Researcher: The target is a BspA family leucine-rich repeat surface protein from Mycoplasma struthionis.

Target sequence: MYQTGRNFAGMFLGSDFNKPIAKWNMTKAKNLSYMFGTVYHEMWSAFNQDISKWNVSNVENFAGMFSGTKFNQDISGWDVSSGKNFSYMFANGYFFNKNLNNWNVSNGKDFSNMFYETFGFDPQSTENWRVKPEANIDSMFSERQGNNYPNWYKKRGSN

Starting minibinder: MKLKKIEEYLSDYPPEDVAQILEGLESVVKNLGLSPKEAFALLARAFGFKEEDGIDKEDAIEFFEENKDKYGEKAAEIVEKVLR

The two are predicted to dock like this:
Amino acid sequence: MYQTGRNFAGMFLGSDFNKPIAKWNMTKAKNLSYMFGTVYHEMWSAFNQDISKWNVSNVENFAGMFSGTKFNQDISGWDVSSGKNFSYMFANGYFFNKNLNNWNVSNGKDFSNMFYETFGFDPQSTENWRVKPEANIDSMFSERQGNNYPNWYKKRGSN
Amino acid sequence: MKLKKIEEYLSDYPPEDVAQILEGLESVVKNLGLSPKEAFALLARAFGFKEEDGIDKEDAIEFFEENKDKYGEKAAEIVEKVLR
């Protein structure tokens, strides 16, 4: 249905959008920041459509894409290798619990708050990640997840 | 009546989405060590149950047990496990 744009930043931010969009052509997309998230107050956005088949291989900016959503679809098959900004991608997305160990995040520059208050998420699901030493990982996980941090995150030693 | 209300609240979601949200909720309960009361509060918040409808955790348990054909046995197992 909807087209071949490059920039989808904030398209459904703060809305309760949850309609089928699996067939959208995302091949040219560069920026998905805050596409489905909410910055509001006390509620989660309803968005949880199965977008596992989206081609996100050219996306550079995932910041806040699912922040504050109920999203829990299996996107472990996404090619995120062009991703540079992952900050807040799942922040306050309580229910997201999929294993992301197969993601290639080696171009990532900003992971700050990526899983902050993502309480269903297991940080060991990133154990295989190769995160650049200079990348920002501030508050990538909540303190309540601290007993389960991946080894690479513990070795960075910020606490 | 309360089971009918639960059905109405869930009708905005495909059944498979309800199941996936419940799988995530199970992880939250486990990771944070939530009590059954806290787990029900989280479930009610996730699906928008209003307090005035008087739905409690036993209603939710019964609903998913009776509707296994729609939401699956796993959903019923999760709800029983986290709310009991």
């Amino acid at each position: 249905m909807y087209q071949t744009g490059r920039n989808f930043a904030g398209m459904f931010l703060g809305s309760d959008f949850n309609k089928p969009i699996a067939k959208w052509n995302m091949t040219k997309a560069k920026n998905l920041s805050y596409m489905f998230g909410t910055v509001y107050h006390e509620m989660w956005s309803a968005f949880n459509q199965d977008i596992s088949k989206w081609n996100v291989s050219n996306v550079e900016n995932f910041a806040g894409m699912f922040s504050g959503t109920k999203f829990n679809q299996d996107i472990s098959g996404w090619d995120v290798s062009s991703g540079k900004n992952f900050s807040y991608m799942f922040a306050n997305g309580y229910f997201f619990n999929k294993n992301l160990n197969n993601w290639n995040v080696s171009n990532g520059k900003d992971f700050s708050n990526m899983f902050y208050e993502t309480f269903g998420f297991d940080p060991q699901s990133t154990e295989n990640w190769r995160v650049k030493p200079e990348a920002n990982i501030d508050s990538m996980f909540s303190e309540r997840q601290g007993n389960n941090y991946p080894n690479w995150y513990k070795k960075r030693g910020s606490n | 009546m309360k089971l009918k209300k639960i059905e109405e609240y869930l009708s905005d979601y495909p059944p498979e989405d309800v199941a996936q949200i419940l799988e995530g909720l199970e992880s939250v309960v486990k990771n944070l060590g939530l009590s059954p009361k806290e787990a029900f509060a989280l479930l009610a918040r996730a699906f928008g149950f209003k307090e005035e409808d008087g739905i409690d955790k036993e209603d939710a348990i019964e609903f998913f047990e009776e509707n296994k054909d729609k939401y699956g046995e796993k959903a019923a197992e999760i709800v029983e496990k986290v709310l009991r």

Modeller: All structures and binding changes here are computed predictions, not laboratory measurements.

Researcher: The first variant combines p.Asp17Gln, p.Val28Ala and p.Asp56Thr. On the binder's second helix, Asp17 rests against target Asn48, and Val28 against target Tyr94 and Phe119; loop residue Asp56 has no steady contact. Is this an improvement?

Modeller: No, a predicted step backward. Gln17 hydrogen-bonds to target Asn18, but Ala28 reaches only Phe119. Reduced hydrophobic packing may be the cost.

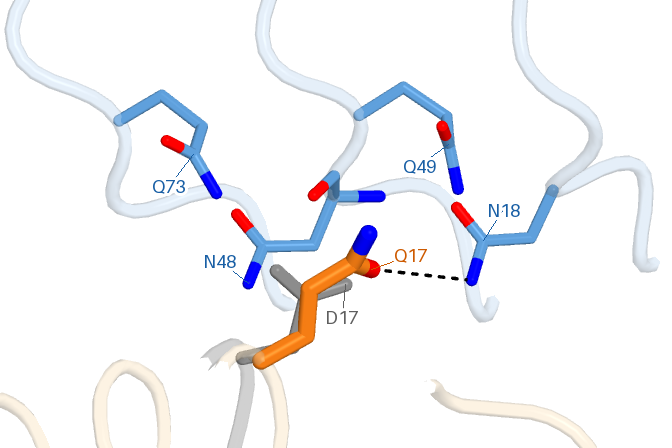
p.Asp17Gln near target Asn18 and Asn48, with the old side chain gray, the new orange and target residues blue. Here and below, any dashes link polar atoms that lie close in one sampled model; the text counts only contacts that most of the models share.

Researcher: How would you describe the impact of p.Asp17Thr, p.Arg45Val and p.Phe47Trp? Asp17 meets target Asn48. On helix three, Arg45 bonds to target Glu42's backbone and lies against Trp44, while Phe47 grazes target Lys70.

Modeller: Strongly negative, most likely. No reliable complex is predicted. Valine cannot make arginine's side-chain hydrogen bond, but any of the three could be responsible.

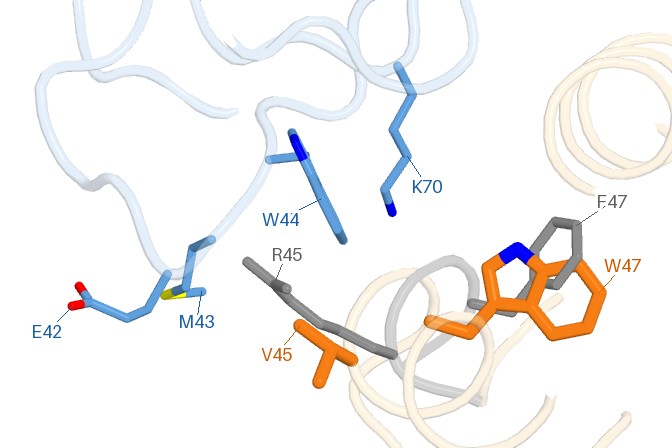
p.Arg45Val and p.Phe47Trp with target Glu42, Trp44 and Lys70.

Researcher: Does binding get worse or better with p.Asp12Gln, p.Ala19Lys and p.Arg45Lys? Only Arg45 has steady target contacts, with Glu42 and Trp44.

Modeller: Better, most likely, so this becomes the parent sequence. Lys45 lies against both residues, while Gln12 and Lys19 make no lasting contact. The contacts don't explain the gain.

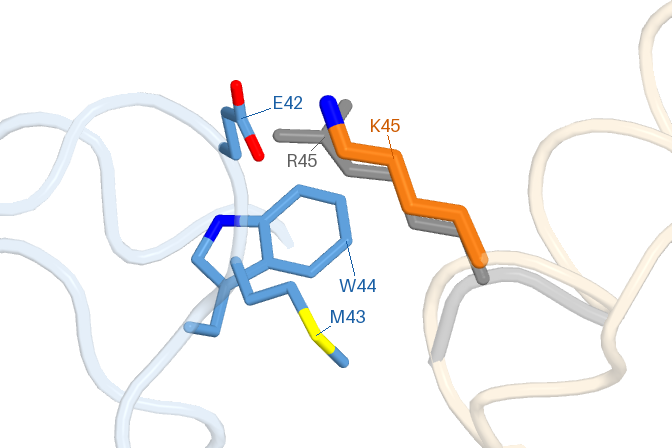
p.Arg45Lys beside target Glu42 and Trp44.

Researcher: Does binding survive p.Asp17Gln, p.Ile21Leu and p.Gly33Arg intact? Asp17 now hydrogen-bonds to target Asn18 and Asn48, Ile21 on helix two touches target Lys70 and Phe95, and loop residue Gly33 lacks a partner.

Modeller: Yes, it is predicted to improve, and all three carry forward. Gln17 bonds to Asn18 and Asn48's backbone, Leu21 keeps isoleucine's partners, and Arg33 stays free. Binder Gln20 swaps bonds to target Asn48 and Gln73 for one to Lys98. This polar network may fit better, though no single mutation can take credit.

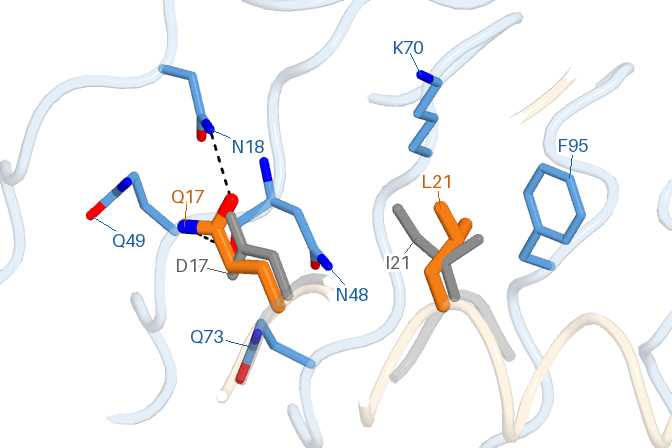
p.Asp17Gln and p.Ile21Leu with target Asn18, Asn48, Lys70 and Phe95.

Researcher: Would p.Gln20His, p.Leu32Tyr and p.Ala46Asp hurt the binder's grip? Gln20 bonds to target Asn72 and Lys98, and Leu32 leans on target Phe119 and Arg144. Ala46 touches target Phe95, its backbone bonding to Lys70.

Modeller: Yes, predicted binding weakens sharply, with no dependable placement of the binder. One suspect is Asp46, since burying a charge against an aromatic ring is costly.

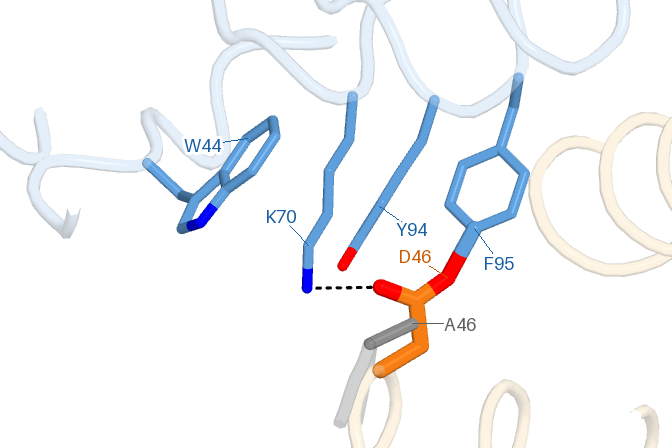
p.Ala46Asp near target Lys70 and Phe95.

Researcher: How would you characterise the impact of p.Ala60Val on the bound state? Ala60, on helix four, has no steady target contact.

Modeller: The modelled bound state is essentially unaltered, and the parent sequence stays. Val60 also lies away from the target, which probably explains it.

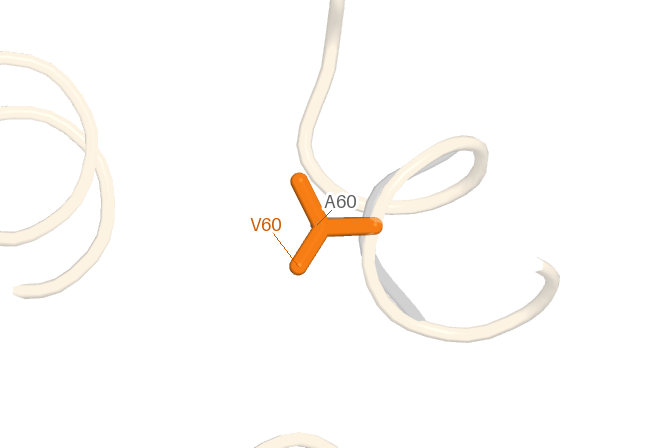
p.Ala60Val, with no target residue close enough to draw.

Researcher: Do p.Gln17Glu, p.Glu23Asp and p.Ala46Gly improve on the parent sequence? Gln17 engages target Asn18 and Asn48, and Ala46 target Lys70 and Phe95. Glu23, on helix two, forms a salt bridge with target Lys98 and bonds through its backbone to Asn97.

Modeller: No, the prediction is a step backward. Asp23 keeps both interactions and adds a bond to Asn97. However, Glu17 trades Asn48 for target Gln49, and Gly46 loses Phe95. Those losses may outweigh the addition.

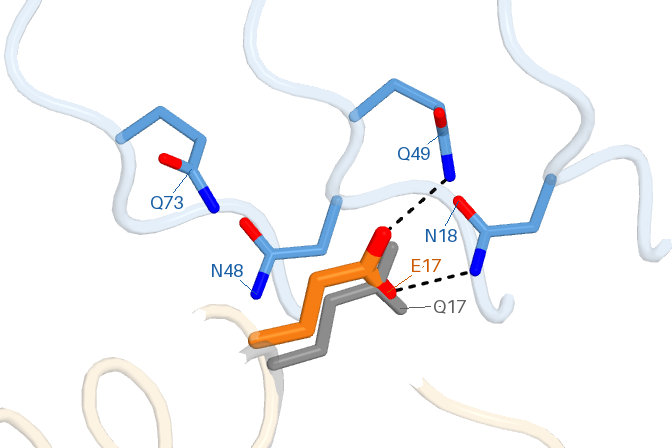
p.Gln17Glu with target Asn18, Asn48 and Gln49.

Researcher: What is the impact of p.Glu23Asn alone, at that position facing target Asn97 and Lys98?

Modeller: Positive, most likely, giving a new parent sequence. Asn23 gives up the salt bridge but adds a side-chain hydrogen bond to Asn97 alongside the backbone one. A short, neutral amide may suit this spot better than a flexible charged side chain, whose salt bridge competes with water.

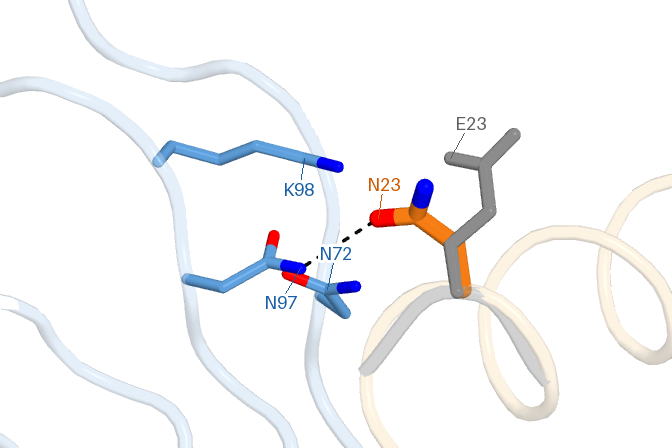
p.Glu23Asn beside target Asn97 and Lys98.

Researcher: Is binding worse or better with p.Gln17Asn, p.Leu32Gln and p.Leu42Tyr? Gln17 holds target Asn18 and Asn48, and Leu32 target Phe119 and Arg144. Leu42, on helix three, nestles among target Trp44, Tyr94 and Phe95.

Modeller: Much worse, most likely. Asn17 preserves glutamine's contacts, but Gln32 loses Arg144 and Tyr42 keeps only Tyr94, though binder Ala46 now touches Trp44. Replacing the leucines probably spoils the fit against the aromatic surface.

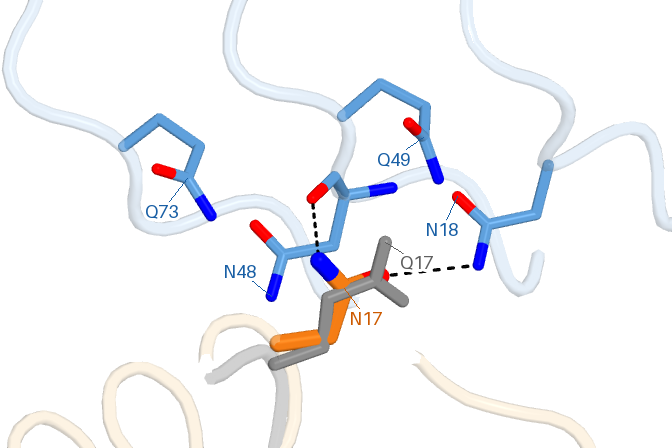
p.Gln17Asn near target Asn18 and Asn48.

Researcher: Does binding survive p.Gln17Ser, p.Gly24Pro and p.Leu42Ala? Gln17 bonds to target Asn18 and Asn48, Leu42 meets that aromatic trio, and Gly24 on helix two skims target Asn72, Phe95, Asn97 and Gly120.

Modeller: No, it weakens drastically in the prediction, leaving no credible bound arrangement. Proline could distort the helix, while serine and alanine may be too short for their partners.

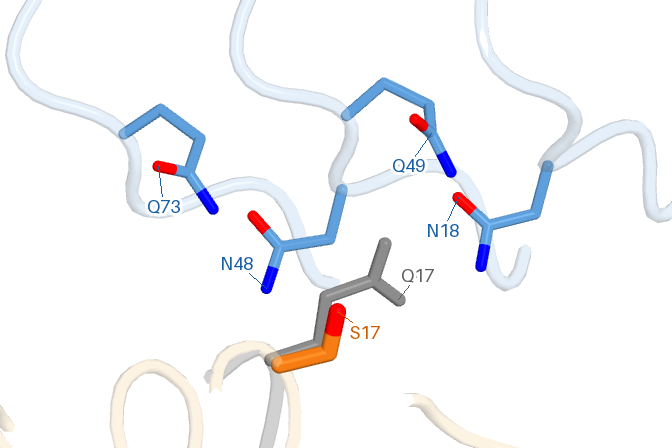
p.Gln17Ser near target Asn18 and Asn48, with the variant laid onto the parent sequence's pose.

Researcher: Would p.Asn31Ile hurt the grip? Asn31, late in helix two, hydrogen-bonds to the backbone of target Phe119 and Gly120.

Modeller: Yes, it is expected to weaken binding. Ile31 merely rests on Gly120. Its hydrocarbon side chain cannot form hydrogen bonds, which this stretch of target backbone apparently needs.

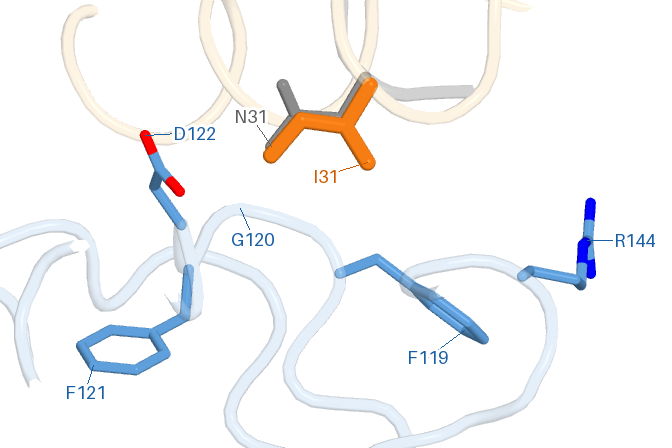
p.Asn31Ile beside target Phe119 and Gly120.

Researcher: What do p.Gln20Leu, p.Leu42Val and p.Ala46Leu do to the bound state? Gln20 bonds to target Asn72 and Lys98, Leu42 touches target Trp44, Tyr94 and Phe95, and Ala46 meets target Lys70 and Phe95.

Modeller: The modelled bound state is destabilised. Leu20 keeps its backbone bond to Asn72 but loses Lys98, and Val42 reaches only Phe95. Leu46 adds packing against Lys70, while binder Val28 takes over from Leu25 on Phe95. The extra bulk at 46 seemingly cannot offset the losses.

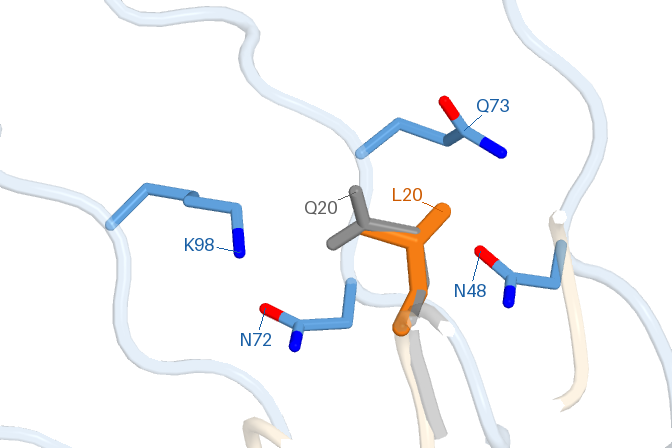
p.Gln20Leu with target Asn72 and Lys98.

Researcher: Is p.Gln17Thr alone an improvement? Gln17 has those hydrogen bonds to target Asn18 and Asn48.

Modeller: No, it's a large predicted step backward. Thr17 still touches Asn48 but makes neither bond, and binder Lys45 loses a bond it makes in the parent sequence to target Glu42's backbone. Threonine probably lacks the reach and the amide group this site favors.

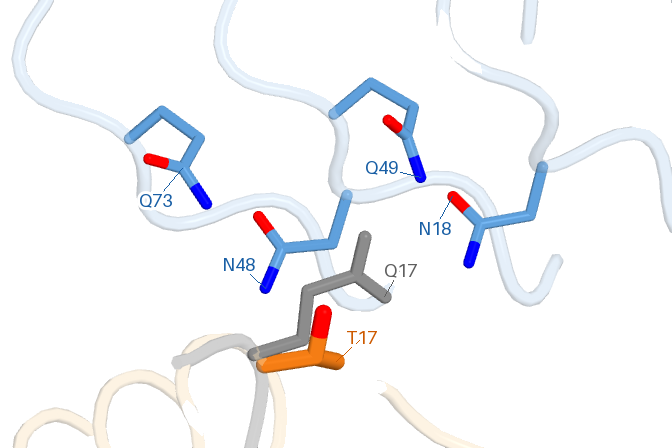
p.Gln17Thr near target Asn18 and Asn48.

Researcher: How would you describe the impact of p.Leu21Phe, p.Leu32Tyr and p.Ala46Val? Leu21 and Ala46 both contact target Lys70 and Phe95, and Leu32 contacts target Phe119 and Arg144.

Modeller: Severely negative, most likely, with no trustworthy complex to inspect. All three side chains grow, so crowding is plausible.

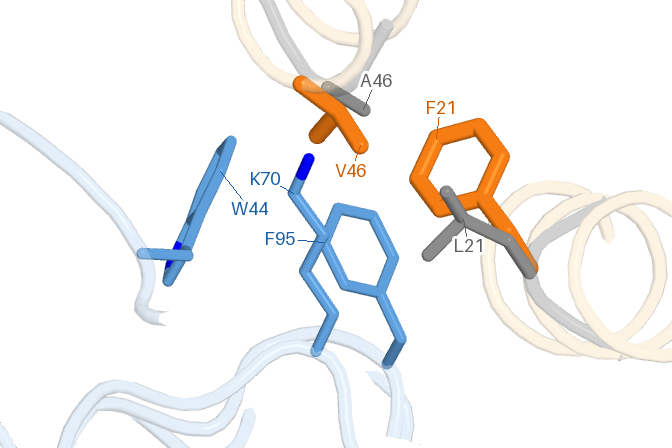
p.Ala46Val and p.Leu21Phe near target Lys70 and Phe95, with the variant laid onto the parent sequence's pose.

Researcher: Does binding get worse or better with p.Tyr13Glu, p.Gly24Ala and p.Leu32Met? Tyr13, in a loop, hydrogen-bonds to target Lys70, Gly24 brushes target Phe95 and nearby residues, and Leu32 sits on target Phe119 and Arg144.

Modeller: Far worse, most likely, and the binder's position is uncertain. Even a methyl group may not fit at 24, though the other mutations could equally be responsible.

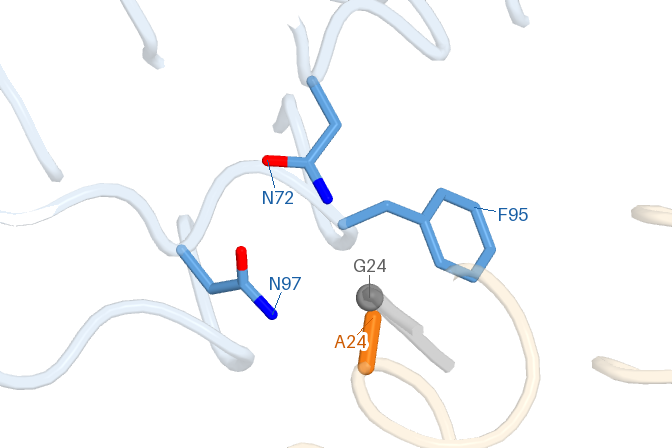
p.Gly24Ala with target Asn72, Phe95 and Asn97.

Researcher: Does binding survive p.Asn23Glu, p.Lys45Arg and p.Glu51Pro intact? Asn23 bonds to target Asn97, Lys45 engages target Glu42 and Trp44, and loop residue Glu51 has no steady partner.

Modeller: No, it is predicted to weaken. Arg45 matches lysine's contacts and Pro51 makes none. Glu23 keeps only the backbone bond to Asn97, a loss consistent with asparagine's earlier advantage.

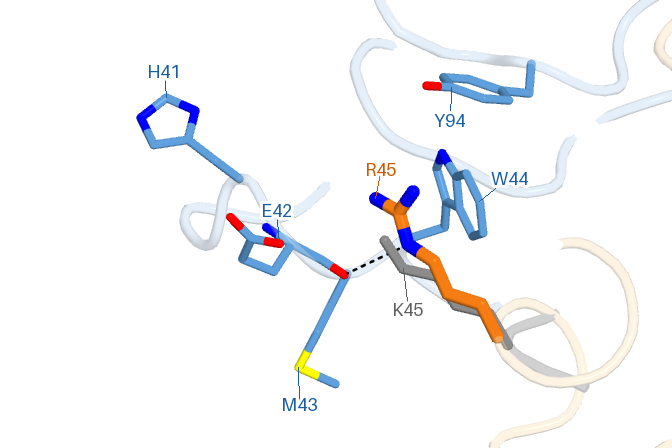
p.Lys45Arg beside target Glu42 and Trp44.

Researcher: Which design is best overall?

Modeller: The one carrying p.Asp12Gln, p.Asp17Gln, p.Ala19Lys, p.Ile21Leu, p.Glu23Asn, p.Gly33Arg and p.Arg45Lys. Its interface is confidently modelled, and its predicted binding is far better than the start's.

Final sequence: MKLKKIEEYLSQYPPEQVKQLLNGLESVVKNLRLSPKEAFALLAKAFGFKEEDGIDKEDAIEFFEENKDKYGEKAAEIVEKVLR

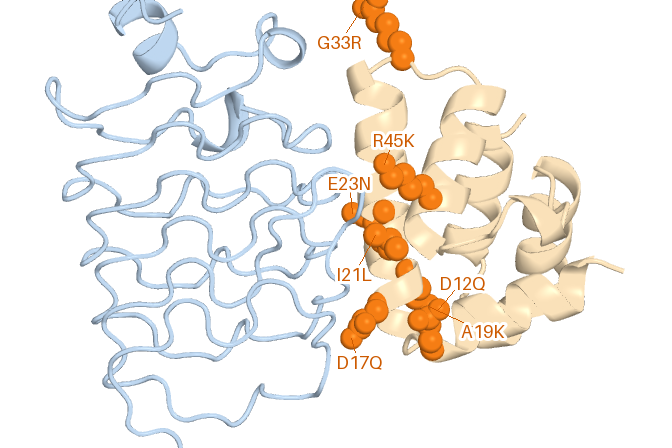
The final complex, with the target pale blue, the binder pale orange and side chains that differ from the start as orange spheres.

Researcher: What does this target want from a binder?

Modeller: The predictions favor compact hydrophobic side chains, Leu21, Leu25, Val28, Leu32, Leu42 and Ala46, covering target Trp44, Tyr94, Phe95 and Phe119. Around them, they favor neutral amides: Gln17 for target Asn18 and Asn48, Asn23 for target Asn97, and Asn31 for the target backbone at Phe119 and Gly120. Single mutations support those three choices. Binder Tyr13, Gln20, Ser27 and Lys45 supply further hydrogen bonds, to target Lys70, Lys98, Asn97 and Glu42 respectively.

The predictions argue against threonine at binder position 17 and isoleucine at 31. Less certainly, because the mutations come in groups, they disfavor replacing Gly24, shrinking Val28, or changing the size or polarity of Leu32, Leu42 and Ala46.